# A nanobody against a Brachyspira hampsonii nucleotidyltransferase domain protein

Target, the polymerase beta nucleotidyltransferase domain-containing protein of Brachyspira hampsonii (possibly a single domain): MPFIQKQIILKKLEKEGANKITIFGSFVKKEKSVFNDKSDIDILVNFKETKSMFEIMRIKNELEQMLSRKVDLVPENSIKDYMIESIEENKEVLL

Starting nanobody, numbered sequentially along the chain: DVQLQASGGGSVQAGGSLRLSCVASQNITDFVVMGWYRQVPGSQRERVALIVDENTDYAGSVEGRFTISRDNAKNSIYLQMNNLKPEDSAVYYCRALGSRTYWGQGTQVTVSS

In silico complex, binder last:
Amino acid sequence: MPFIQKQIILKKLEKEGANKITIFGSFVKKEKSVFNDKSDIDILVNFKETKSMFEIMRIKNELEQMLSRKVDLVPENSIKDYMIESIEENKEVLL
Amino acid sequence: DVQLQASGGGSVQAGGSLRLSCVASQNITDFVVMGWYRQVPGSQRERVALIVDENTDYAGSVEGRFTISRDNAKNSIYLQMNNLKPEDSAVYYCRALGSRTYWGQGTQVTVSS
């Protein structure tokens, strides 16, 4: 995953109180900066304190502006069965 | 509301150097990412350099020639531009991203051969 995108995700989510951050899906395999690419970024996150739906949406929207692309921000307690295989196949732990 | 003031542009011959400055009206440690973009007439703004804390990223066309830096005490970021080429001629904009996106006004850089 491109280094600067990792730093943006790490810094933003730590400021929001995240204590676990994992990137998963196809974005994990990207080797260079993708600011002009439209690929989605899938993020698995755990927050020290539970966030409301409004707070999750705000954080997602702010990340989308910083990364110039669609972001799926998934709290750990919202993992669905269809995500498990993708997470296990292609993941990178940031925190 | 956040204001970004960019300065330091000018005219220089190829091979020369310029240093751009961008001063923010708030503490720059509040932003997640800051950077420099440039635009020539008729094109979209393109990324030149980004900074996130001590981590930097450069467009391939400027890597090794340009250096982004920050000074938290002065609420500023800088772009040191060395070995300038005519292709570097553009309006340069600083950008800050926190809860919103903020753009400075541009500063013109003109490099003559």

All structures and outcomes described here were predicted by computer, and none was measured in an experiment.

## CDR3 beside the target's Q65

The first variant was R100K/T101S, in the binder's CDR3. R100 had no consistent partner, and T101 only grazed the target's Q65. The variant came out ahead in the prediction and became the current lead. S101 rested against Q65 and K100 brushed it. Smaller side chains may have let the loop settle closer, though neither substitution was tested alone.

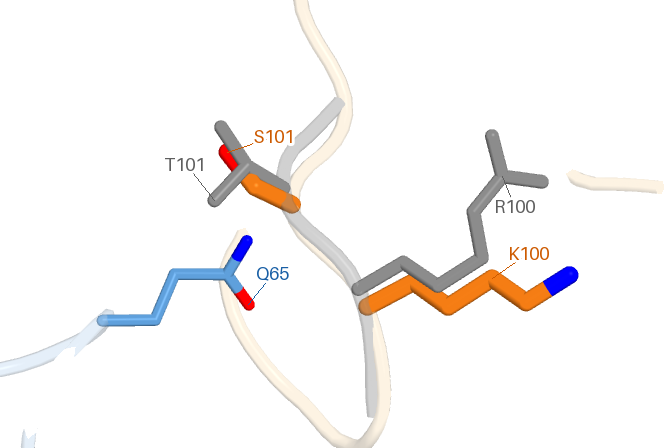
R100K/T101S beside the target's Q65, with old side chains in gray, new ones in orange and target residues in blue. Each close-up shows one of several predicted models, with close polar atoms joined by dashes; a bond that most other predictions lack is treated as absent in the text.

## CDR1 and CDR2 at the target's N-terminal end

N55E changed a CDR2 asparagine that lay against the target's F3 and Q7. The modelled interaction got weaker. E55 kept F3 but lost Q7, and a new contact between binder D57 and target F35 did not compensate. A charged carboxylate probably suited this spot less well than a neutral amide.

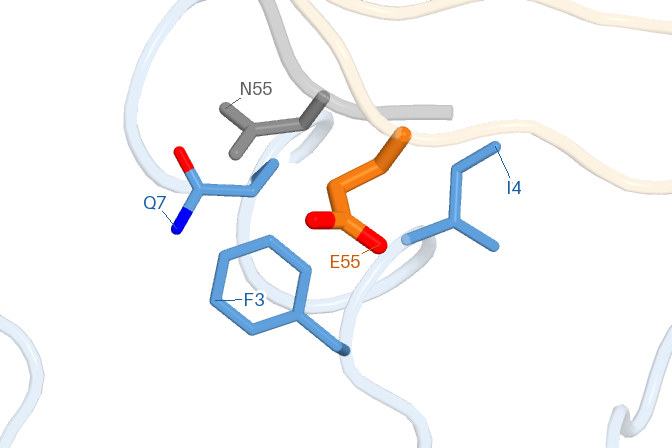
N55E with the target's F3, I4 and Q7.

V32Y/D57Y replaced a CDR1 valine nestled among the target's I8, K11, K12, K15 and M66, and a CDR2 aspartate touching its I4. The pair was predicted to be strongly deleterious. No reliable binding arrangement emerged, possibly because tyrosine was too large for the valine's enclosed site.

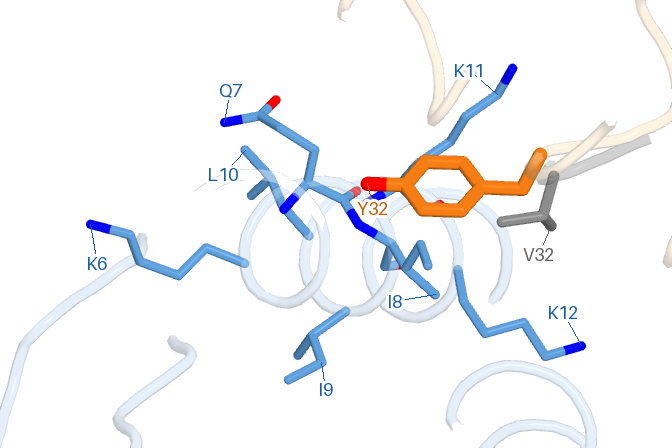
V32Y laid onto the earlier design's pose, with target residues K6 through K12.

V32Y/S101F combined the same CDR1 substitution with replacement of the serine resting on target Q65. It fell far behind in the prediction, again without a dependable pose. The shared tyrosine was the natural suspect, although both variants also carried a second aromatic substitution.

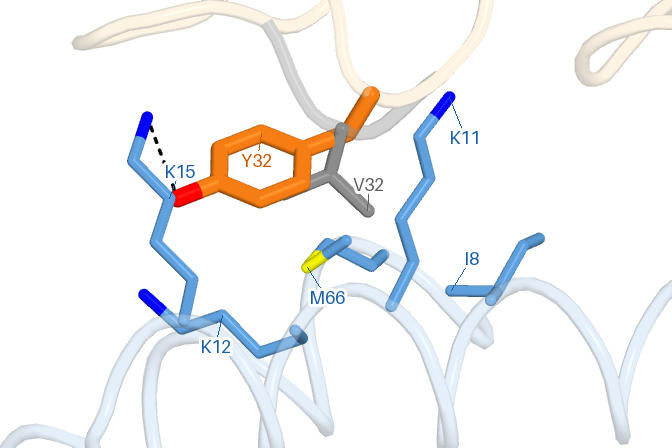
V32Y among the target's I8, K11, K12, K15 and M66.

## Around the target's M66, I4 and F35

L97V shortened a CDR3 leucine that leaned on the target's Q65 and M66. The modelled interaction got much weaker, and the binder could not be placed with confidence. Valine branches next to the backbone and has less reach, so it may have distorted the loop or fallen short of M66.

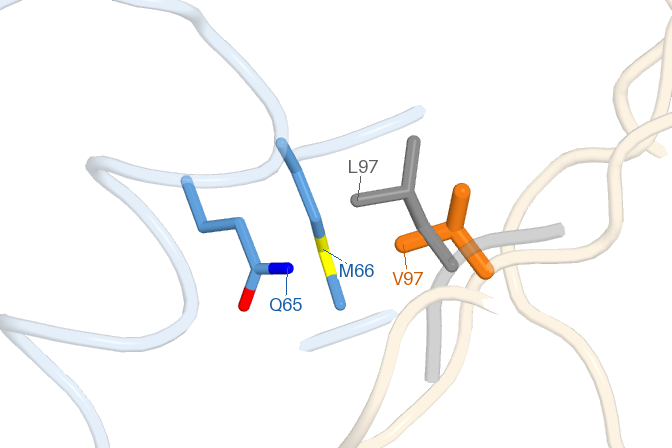
L97V beside the target's Q65 and M66.

In CDR2, T56L altered a threonine that only skimmed the target's I4. This was predicted to be highly deleterious, leaving no credible pose. So marginal a contact did not explain the result; the threonine may have helped shape CDR2.

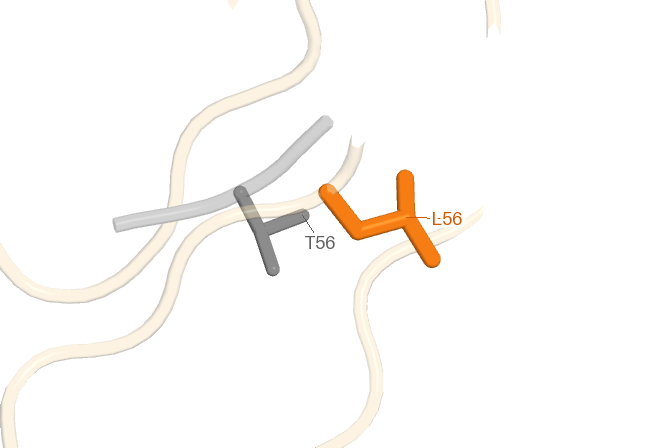
T56L, with no target residue near enough to be drawn.

L50G removed a CDR2 side chain that touched F35, in a target loop. The variant came out far behind in the prediction, with its placement uncertain. Besides giving up that contact, glycine may have loosened the strand supporting CDR2.

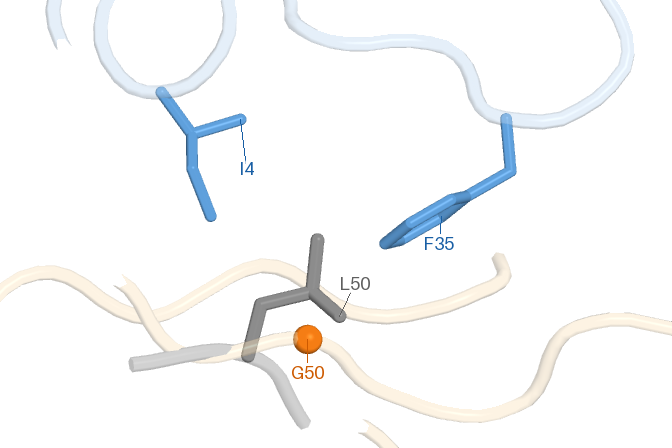
L50G with the target's I4 and F35.

T56V/D57I made two polar binder residues hydrophobic, the first glancing off target I4 and the second resting on it. The modelled interaction weakened sharply, and no trustworthy complex formed. Despite the hydrophobic partner, this stretch may have needed polar groups to hold its shape.

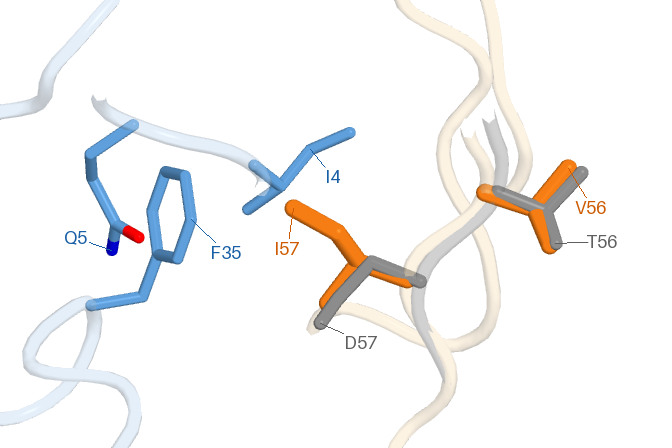
T56V/D57I laid onto the earlier design's pose, with the target's I4, Q5 and F35.

## CDR3 along the target's E62 and M66

L97Q/S99R replaced the leucine on target Q65 and M66 and a serine at the fringe of target E62. The pair was predicted to be beneficial and was carried into the current lead. Q97 retained M66, while R99 only grazed E62, so the contacts offered no clear reason for the gain. Glutamine, unlike valine, perhaps preserved leucine's reach. Binder L50 also lost touch with target F35, suggesting that this contact was dispensable.

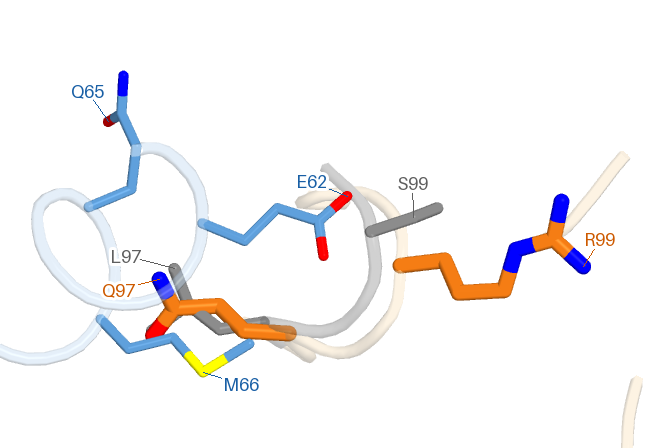
L97Q/S99R near the target's E62, Q65 and M66.

D57E/G98S lengthened the aspartate on target I4 and added a side chain to a CDR3 glycine lightly touching target E62 and M66. It came out behind in the prediction. E57 still met I4, while S98 brushed K12 and M66. Serine may have restricted the loop's backbone, but the two effects could not be separated.

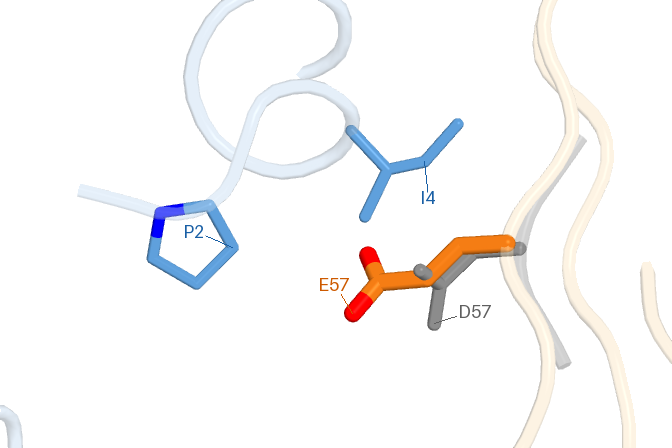
D57E beside the target's P2 and I4.

## CDR2 facing the target's K11 and Q7

D53N/R95M changed the CDR2 aspartate that formed a salt bridge with target K11, along with a CDR3 arginine just within reach of target Q65. The modelled interaction became weaker. N53 stayed against K11 and hydrogen-bonded to it, while M95 had no lasting partner. A neutral amide was probably an incomplete replacement for the charge pair.

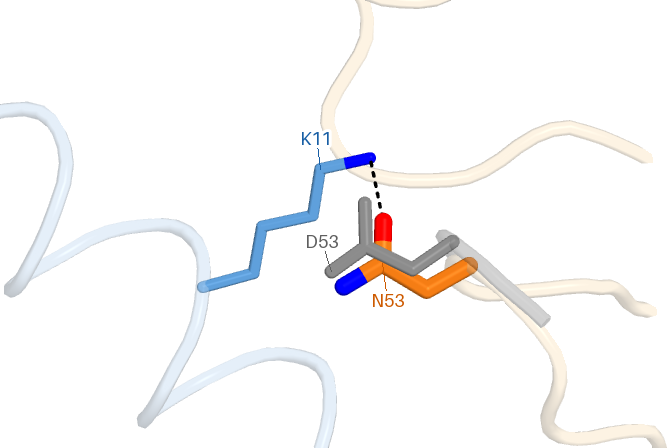
D53N facing the target's K11.

D53T/T56S altered the same aspartate and the threonine skimming target I4. The prediction placed it behind the current lead. S56 remained at the edge of I4, and T53 offered K11 only a hydrogen bond, again consistent with a need for negative charge.

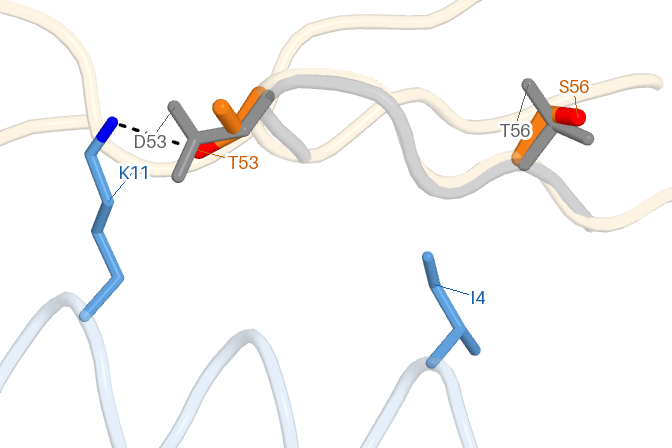
D53T/T56S with the target's I4 and K11.

D53S/Q97V replaced both the salt-bridging aspartate and the glutamine on target M66. It was predicted to be severely deleterious. The binder shifted, so that S53 scarcely reached K11 and V97 lay against K12. Binder F31 lost its backbone hydrogen bond to K11, and binder V32 left I8 and M66. New contacts from binder Y37, R47 and L50 to target Q65, S68 and M66, respectively, did not make up for this. Two anchors had probably been disturbed at once.

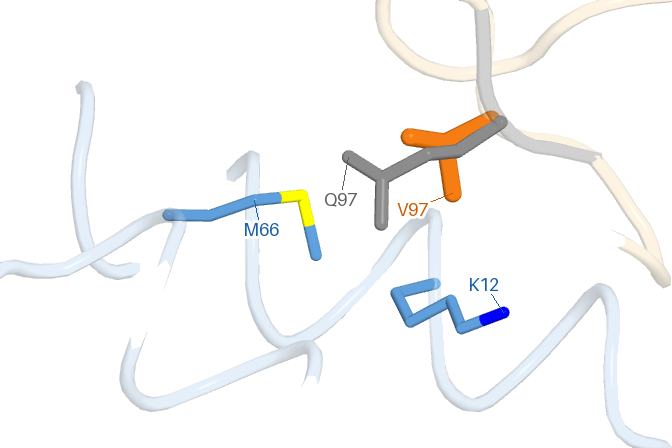
Q97V with the target's K12 and M66, the old binder laid onto the new pose.

N55Y replaced the asparagine that, in the current lead, touched target F3 and Q7 and hydrogen-bonded to the latter. It was predicted to be neutral and was not kept. Y55 contacted both residues without the hydrogen bond, so its larger surface may have offset that loss.

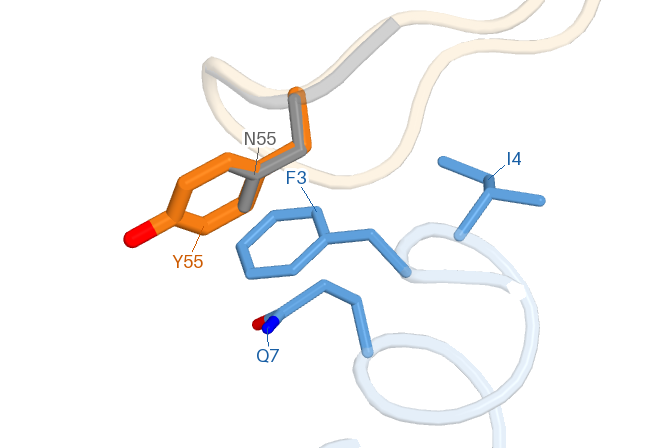
N55Y with the target's F3, I4 and Q7.

## The loops against the target's helices

K100G removed a CDR3 lysine that by then had no regular contact with the target. The modelled interaction got stronger, and the variant became the current lead. The backbones of binder G100, G98 and T29 formed hydrogen bonds to target E62, K12 and K15, respectively. Binder R99 settled against target R58, while binder N55 gave up its hydrogen bond to Q7. Glycine's flexibility probably let CDR3 bring its main chain closer to the helices.

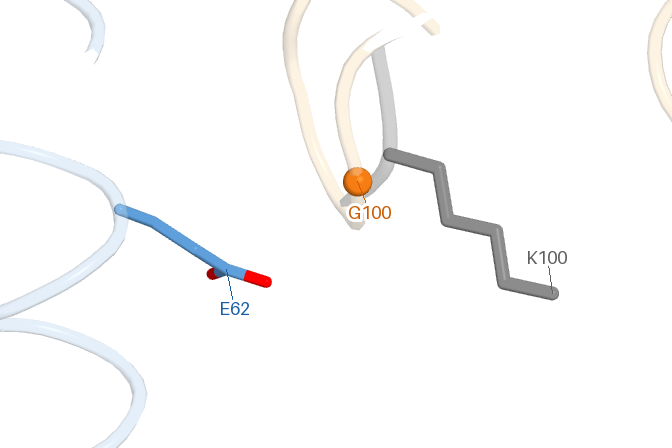
K100G beside the target's E62.

V33D/N55T changed a CDR1 valine lying on target I8 and M66, and the asparagine on target F3 and Q7. The variant came out far behind in the prediction. T55 touched F3 and I4 and hydrogen-bonded to Q7, and binder L50 reached I4. However, D33 hardly met its hydrophobic partners, and the backbone bonds from binder G98 and G100 disappeared. Placing a charge against a nonpolar patch was the likelier cause.

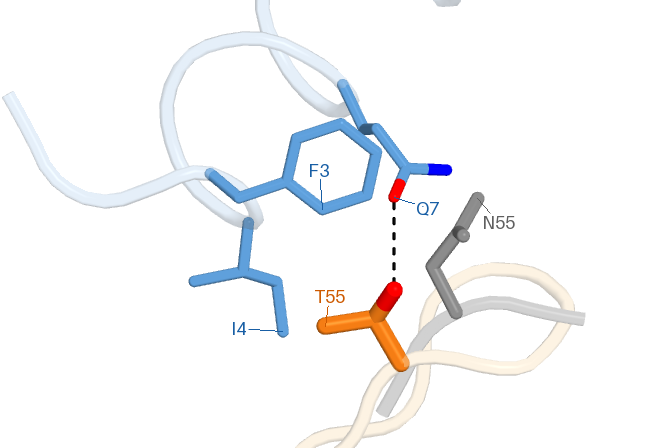
N55T with the target's F3, I4 and Q7.

R99I/S101M replaced the arginine lying against target R58, despite their like charges, and the serine now only brushing target Q65. The modelled interaction got far weaker. I99 merely grazed E62, and M101 grazed Q65. Binder R95 gained a hydrogen bond to the Q65 backbone, but the backbone bonds from binder T29, G98 and G100 were lost. The hydrophobic pair may have changed how CDR3 sat, and any relief of charge repulsion was not enough.

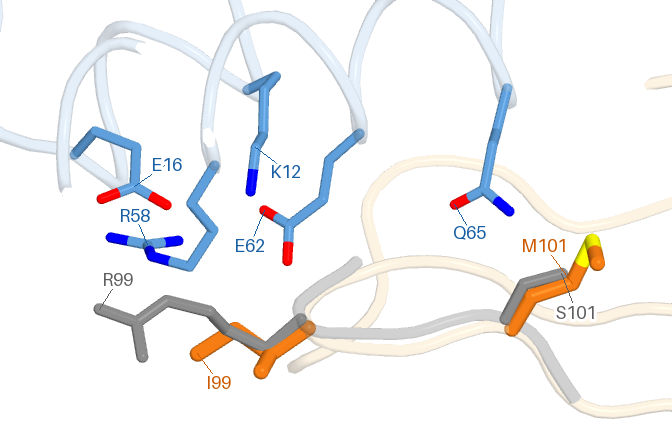
R99I/S101M with the target's K12, E16, R58, E62 and Q65.

## What the target wants from a binder

The best design overall carried L97Q/S99R/R100G/T101S. It came out far ahead of the starting nanobody in the prediction, with a confidently modelled interface.

Its sequence: DVQLQASGGGSVQAGGSLRLSCVASQNITDFVVMGWYRQVPGSQRERVALIVDENTDYAGSVEGRFTISRDNAKNSIYLQMNNLKPEDSAVYYCRAQGRGSYWGQGTQVTVSS

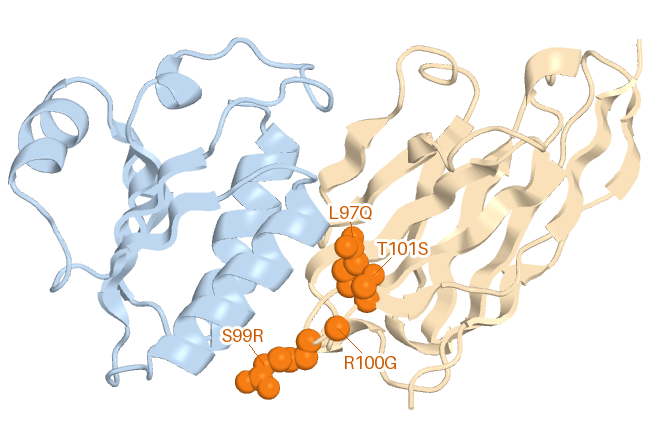
The whole final complex, with the target in pale blue, the binder in pale orange and side chains that differ from the start as orange spheres.

The predictions favored compact hydrophobic residues at binder positions 32 and 33, against the target's I8 and M66, and an aspartate at 53 to pair with its K11. Binder V52, N55 and D57 covered the target's F3, I4 and Q7, with asparagine or tyrosine acceptable at 55. Leucine at 50 and threonine at 56 were best retained, perhaps for structural reasons.

In CDR3, the predictions favored leucine or glutamine at 97 against M66, arginine at 99 (introduced together with the glutamine), glycines at 98 and 100, and a small serine at 101. Backbone hydrogen bonds from CDR1 and CDR3 to the target's K11, K12, K15 and E62 completed the interface.

On their own, glycine at 50, glutamate at 55, leucine at 56 and valine at 97 were disfavored. Paired substitutions argued, less directly, against bulk at 32, negative charge at 33, a neutral residue at 53 and large hydrophobic side chains at 57, 99 and 101.